The target was a type II toxin-antitoxin system HicA family toxin from Rubrivivax gelatinosus.

Target sequence: MSRHHTTLIRALFHDPPPHNLHWRDVEALLRHVGTSIEPISGARLRVTLNRAEDILHRPHGDEVDSQSVLHVRAFLGRAGVTPAAFEGTGDAAG

Starting nanobody, numbered sequentially along the chain: QVQLQESGGGLVQPGGSLTLSCAASGYTVNPVPEGWFRQAPGKENEGVAAINVAFGETTYADSVKGRFTISRDNAKDTVYLRMNSLKPEDTAIYYCASLVYDVESGKDKRYWGQGTQVTVSS

Backbone model:
Amino acid sequence: MSRHHTTLIRALFHDPPPHNLHWRDVEALLRHVGTSIEPISGARLRVTLNRAEDILHRPHGDEVDSQSVLHVRAFLGRAGVTPAAFEGTGDAAG
Amino acid sequence: QVQLQESGGGLVQPGGSLTLSCAASGYTVNPVPEGWFRQAPGKENEGVAAINVAFGETTYADSVKGRFTISRDNAKDTVYLRMNSLKPEDTAIYYCASLVYDVESGKDKRYWGQGTQVTVSS
């Protein structure tokens, strides 16, 4: 298990979206959770995980802007990779 | 609608074993169950075991560690709880749960099965 990846997942789901994330770290997370990443053309990447599919864009630099954070968040959310998924056996009454 | 169905409960003697199953169905992006909870008579609901969607990492309540094993079959959308060395204290209704992220609201919604009774008695 990696606390680095869990921390990054929490950051991706933070409101407002952070401005200090690096694509290298996001891409490593995607691969670590088992995402299939297929380059299509240019900066476009087809990503597939747990029946979810999307087209993401590799940023020109290494920085991930807020809109890209929201895009990655939406994909991970549909794939079930969310902060809540790592909370374990919490109280059912919530 | 996500639906969860537990099975495998029953009456067993102390020291015995049971395996619970929880199958998910419905039209969702990711209906795979995430964990097991239990409620003993007169007690609050407590978490028993969970399995992490991203890494397959497992966590267990201290009271069951070493005796219970959670596993997941993503092809069947099913989660299992193998219970060994059962004690009378393990007697409870066991529930599985699934957590589904709603992208539009940014919120998680938890779904529960109906429960399956496990009774450990001489």

All structures and outcomes here were computed, not measured, and come from evaluating the binding interface in predicted complexes.

Round 1 introduced P33A in the binder's CDR1, and predicted affinity increased greatly over the starting design. Neither proline nor alanine had a lasting contact with the target, so local contacts did not explain the gain. Elsewhere, binder D108 came to rest against target T82 and hydrogen bonded to it, while binder V103 left target A74. Proline restricts the backbone, and removing it may have let the loop and its neighbors settle more comfortably. The P33A design became the reference, against which the next replacement was made and judged.

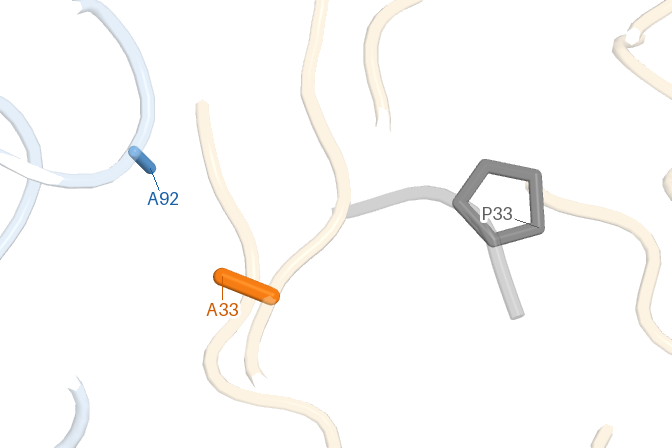
P33A near target A92, with the old binder overlaid on the new pose, the old side chain in gray, the new one in orange and target residues in blue. In every panel, a dashed line is a polar contact in that particular model; the discussion ignores those that don't recur across predictions.

In round 2, N30S, also in CDR1, brought a predicted gain. The asparagine had lain against target N50, R51 and A79, hydrogen bonding to R51 and to the backbones of R51 and R78. Serine kept the contacts with R51 and A79, the bond to the R51 backbone and the main-chain bond with R78, and gave up the rest. Binder Y27, A50 and V103 gained contacts with target R51, A93 and R78, respectively, while binder D108 eased away from target T82. A smaller polar side chain may have allowed better seating in this design, despite its reduced hydrogen bonding. N30S was carried into the reference.

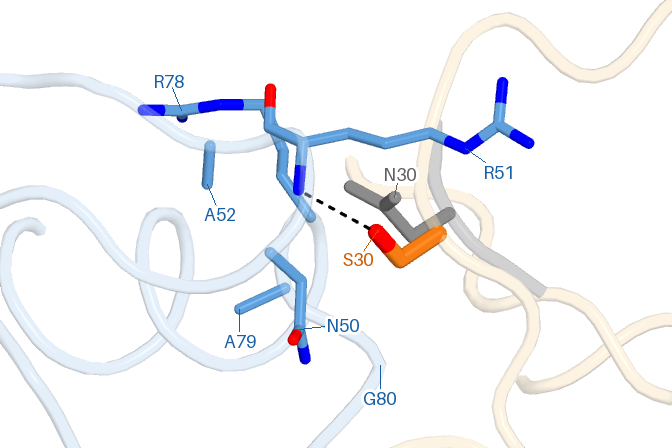
N30S among target N50, R51, A52, R78, A79 and G80.

Round 3 tested Y101F in CDR3, which left predicted affinity essentially unchanged. Phenylalanine sat against target F13, G77 and T82, just as tyrosine had. Binder D108 regained its close fit with target T82, and binder Y27 lost target R51. The two side chains differ only by a hydroxyl, so the ring appeared to be the useful part. The reference kept Y101.

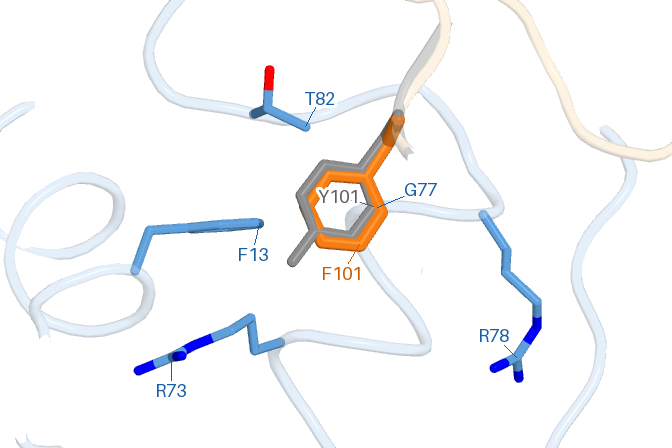
Y101F beside target F13, R73, G77, R78 and T82.

The CDR3 replacement L99Y, in round 4, was disfavored by the calculation. Leucine had only grazed target A84, D91 and A92, whereas tyrosine pressed against D91 and hydrogen bonded to it. Binder F37 shifted from target A93 to D91 and A92, binder R110 gained a contact with target D91, and binder A50 lost target A93. The larger ring may have pushed this end of the target into a poorer arrangement, or covered an aspartate that was better left in water. A new hydrogen bond was not enough, and L99 stayed.

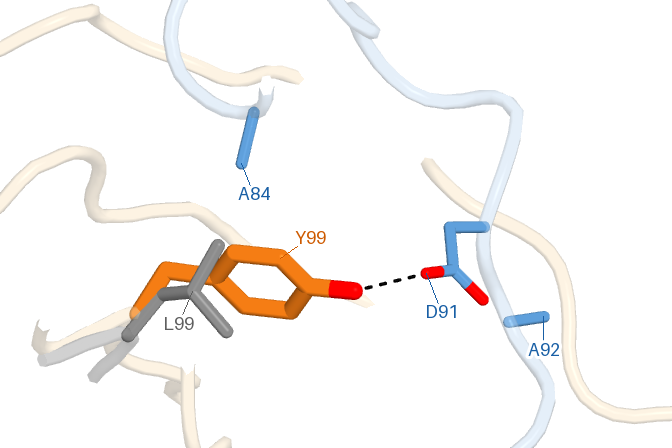
L99Y with target A84, D91 and A92.

With G106N in round 5, the nanobody was more likely to bind, by the model. The CDR3 glycine had made no persistent contact. Asparagine hydrogen bonded to target D15 and the backbone of target F13, and lay against target R73. Its amide can both donate and accept hydrogen bonds, which plausibly suited a patch with exposed backbone and charges of both signs. Binder F37 and D108 also gained contacts with target A92 and T82, respectively, although binder V103 lost target R78 and binder R110 lost target G94. The reference now carried P33A/N30S/G106N.

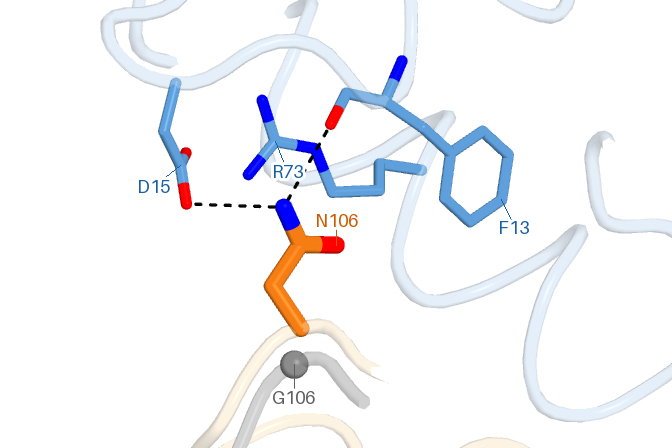
G106N next to target F13, D15 and R73.

Round 6 made E57D in CDR2, with neither a predicted gain nor a predicted loss. The replacement kept the negative charge and shortened the side chain. Neither version engaged the target consistently, so there was apparently little for the shorter reach to disturb. E57 was retained.

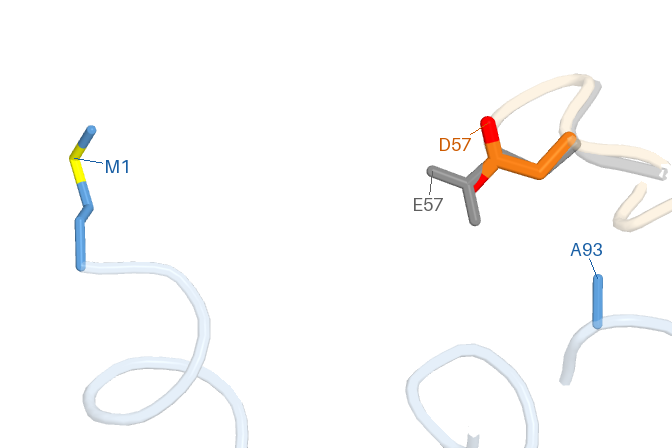
E57D with target M1 and A93.

S105R, the CDR3 replacement in round 7, made no real difference to predicted affinity. The serine had no regular partner on the target, and the much longer, positively charged arginine found none either. Although it adjoined binder N106, this position probably faced solvent. The reference kept its serine.

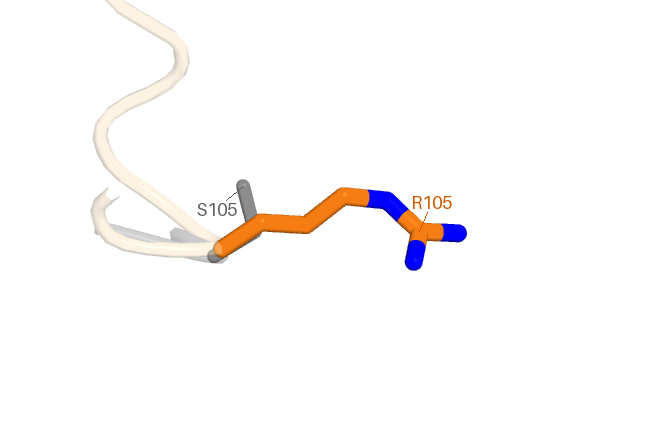
S105R, with no target residue near enough to be shown.

In round 8, S30N restored the original CDR1 residue, and the calculation rated it about level with the reference. Asparagine kept the contact with target A79 and the main-chain bond with target R78. It traded serine's close fit and backbone bond at target R51 for hydrogen bonds to R51 itself and to the R78 backbone, while binder N52 lost its close fit with target A85. The advantage of serine in round 2 thus did not recur with N106 present. It may have depended on the rest of the design, or been less robust than it first looked. S30 remained.

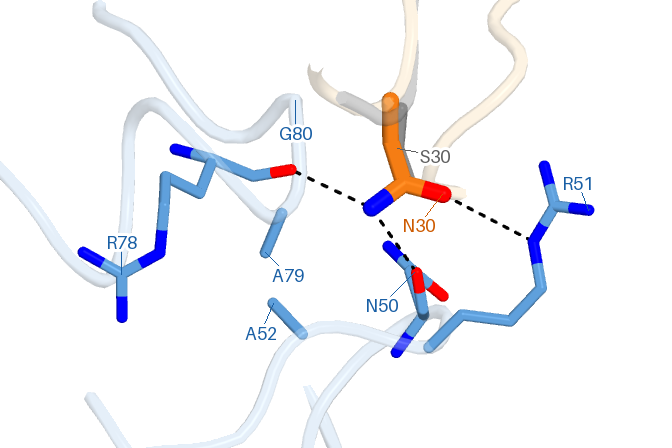
S30N among target N50, R51, A52, R78, A79 and G80.

Round 9 placed V32F in CDR1 and produced a large predicted loss. Valine had nestled against target G80, T82, A84 and A85, all small residues. Phenylalanine still reached G80, A84 and A85 but not T82. Binder S30 lost target A79 and its bond to the target R51 backbone, and binder N52 lost its fit against target A85, though binder V103 picked up target A74. The ring was probably too bulky for this spot and levered neighboring contacts apart. V32 was kept.

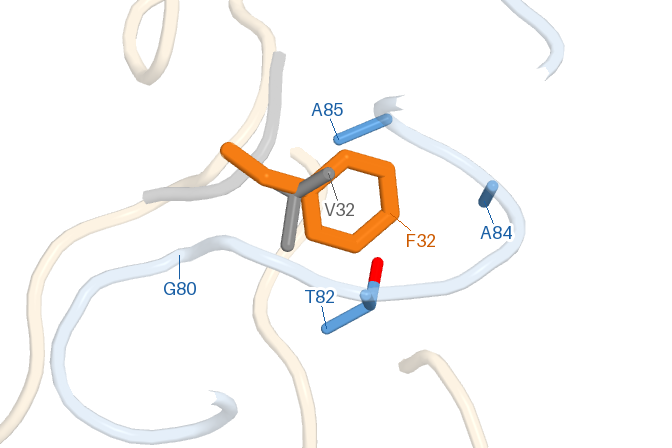
V32F against target G80, T82, A84 and A85.

Predicted affinity decreased sharply in round 10, with Y101L in CDR3. Tyrosine had covered target F13, G77 and T82, but with leucine the model could not place the binder reliably, so no new contacts could be read. Since phenylalanine had been tolerated here, hydrophobicity alone seemed insufficient. A flat aromatic ring can lie close over a helix at a glycine and meet a neighboring phenylalanine, which branched leucine presumably did less well. The reference retained Y101.

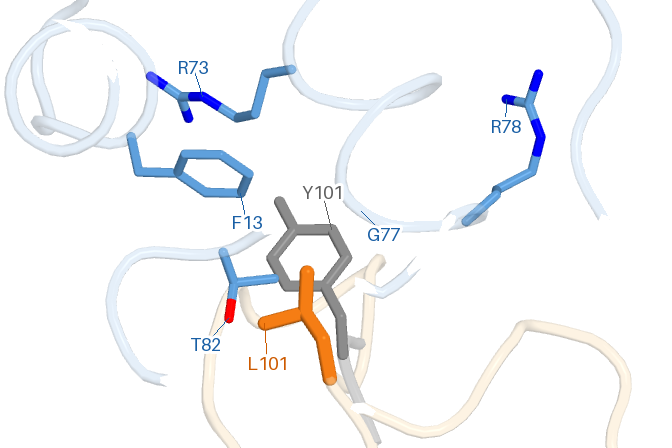
Y101L beside target F13, R73, G77, R78 and T82.

Round 11 tried T58H in CDR2, and the design was about as likely to bind as before, by the model. Neither threonine nor histidine held on to the target. Farther away, binder R110 lost its hydrogen bond to the backbone of target D91, at no evident cost. T58 stayed in place.

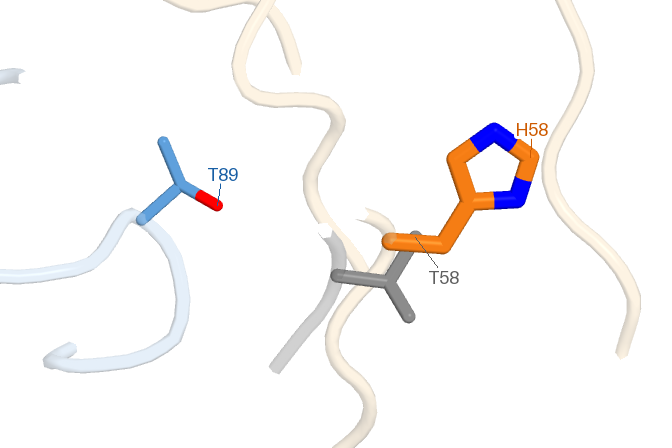
T58H near target T89.

For E57L in round 12, predicted affinity held steady. Leucine removed the charge at this CDR2 position but, like glutamate, formed no stable contact. Binder R110 gained a hydrogen bond to the backbone of target G94. Taken with E57D, the result suggested that neither charge nor length mattered much here, and the reference was unchanged.

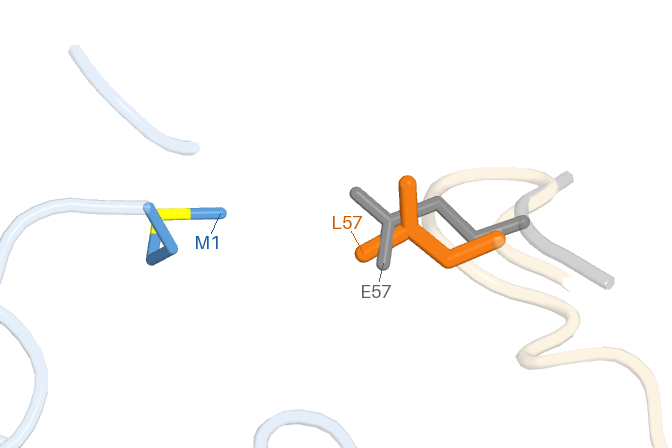
E57L near target M1.

Round 13 brought D108I to CDR3, and the nanobody became less likely to bind, by the model. Aspartate had lain against target T82 and hydrogen bonded to it. Isoleucine, whose side chain cannot form such a bond, touched target A84 instead, while binder V103 gained target A74. These nonpolar contacts apparently failed to make up for leaving the threonine without its polar partner. D108 was retained.

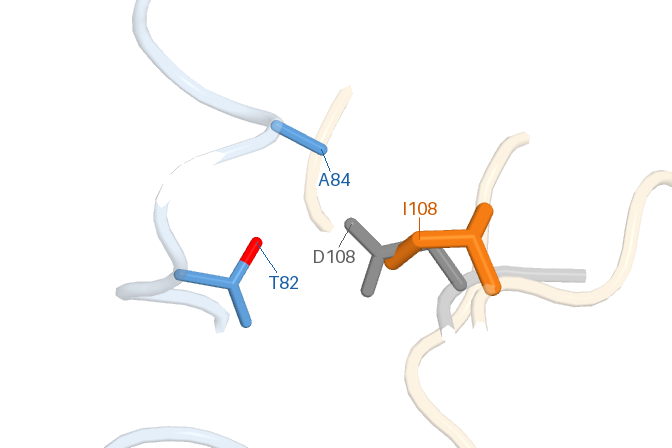
D108I with target T82 and A84.

The calculation strongly disfavored V32L, the CDR1 replacement in round 14. Leucine kept valine's contacts with target G80 and T82 but lost A84 and A85. Binder F37 parted from target A92, binder N52 lost its fit against target A85, and binder D108 lost its hydrogen bond to target T82, though binder R110 gained one to the target G94 backbone. Leucine is only a carbon larger than valine and branches farther from the backbone. Together with V32F, this pointed to a tight site that suited a compact side chain. The reference kept V32.

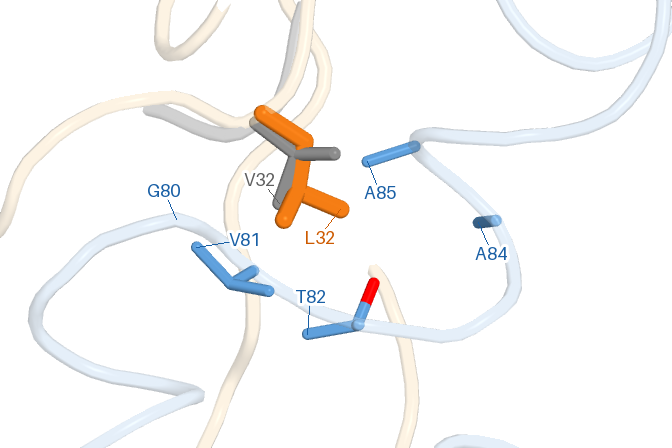
V32L against target G80, V81, T82, A84 and A85.

In round 15, R110K in CDR3 was neutral in the calculation. Arginine had rested on target A92 and hydrogen bonded to the backbones of target D91 and A92. Lysine kept the charge but maintained none of these contacts, and binder F37 also lost target A92. Bonds to this end of the target had come and gone in other rounds, so they may have been loose and contributed little. R110 remained.

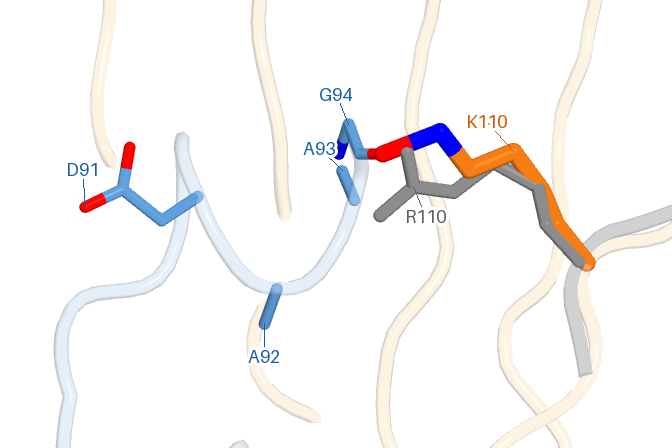
R110K near target D91, A92, A93 and G94.

Round 16 tested T59I in CDR2, and predicted affinity barely moved. Threonine had hydrogen bonded to target T89, whereas isoleucine, similarly branched but nonpolar, simply leaned against it. Binder N52 lost its close fit with target A85. Nonpolar contact seemed an adequate substitute for the hydrogen bond here, but offered no advantage, and T59 was kept.

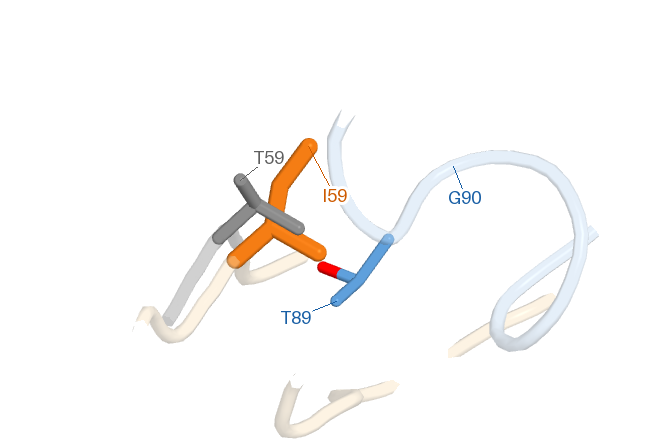
T59I beside target T89 and G90.

The best design overall was P33A/N30S/G106N, a large predicted gain over the starting nanobody, with a confidently modelled interface.

Final sequence: QVQLQESGGGLVQPGGSLTLSCAASGYTVSPVAEGWFRQAPGKENEGVAAINVAFGETTYADSVKGRFTISRDNAKDTVYLRMNSLKPEDTAIYYCASLVYDVESNKDKRYWGQGTQVTVSS

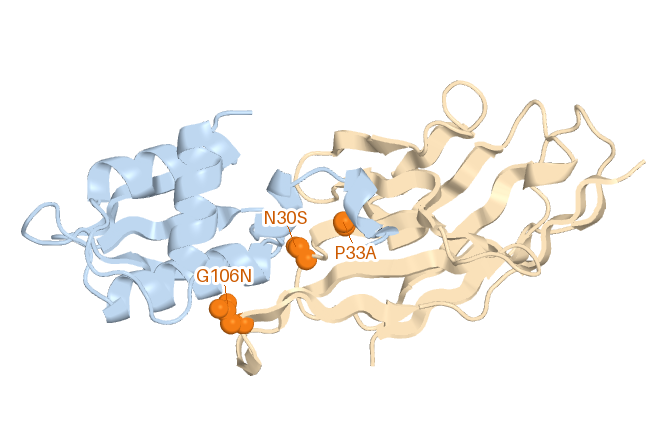
The whole final complex, with the target in pale blue, the binder in pale orange and the side chains that differ from the start as orange spheres.

For this target, the predictions favored an aromatic ring, tyrosine or phenylalanine, at binder position 101 over target F13, G77 and T82, and a compact valine at binder position 32 against target G80, T82, A84 and A85. Around these, they favored binder N106 for hydrogen bonds to target F13 and D15, and binder D108 as a polar partner for target T82. In CDR1, alanine was much preferred to proline at 33, and serine at 30 was at least as good as asparagine beside target R51, R78 and A79. The final model also placed binder F55 against target V33 and F86, and binder D77 in a salt bridge with target R51, but neither was varied. Binder positions 57, 58, 59, 105 and 110 tolerated the replacements tried, without benefit. The changes to avoid, by the model, were larger side chains at binder position 32, tyrosine at 99, leucine in place of the ring at 101 and isoleucine in place of the aspartate at 108.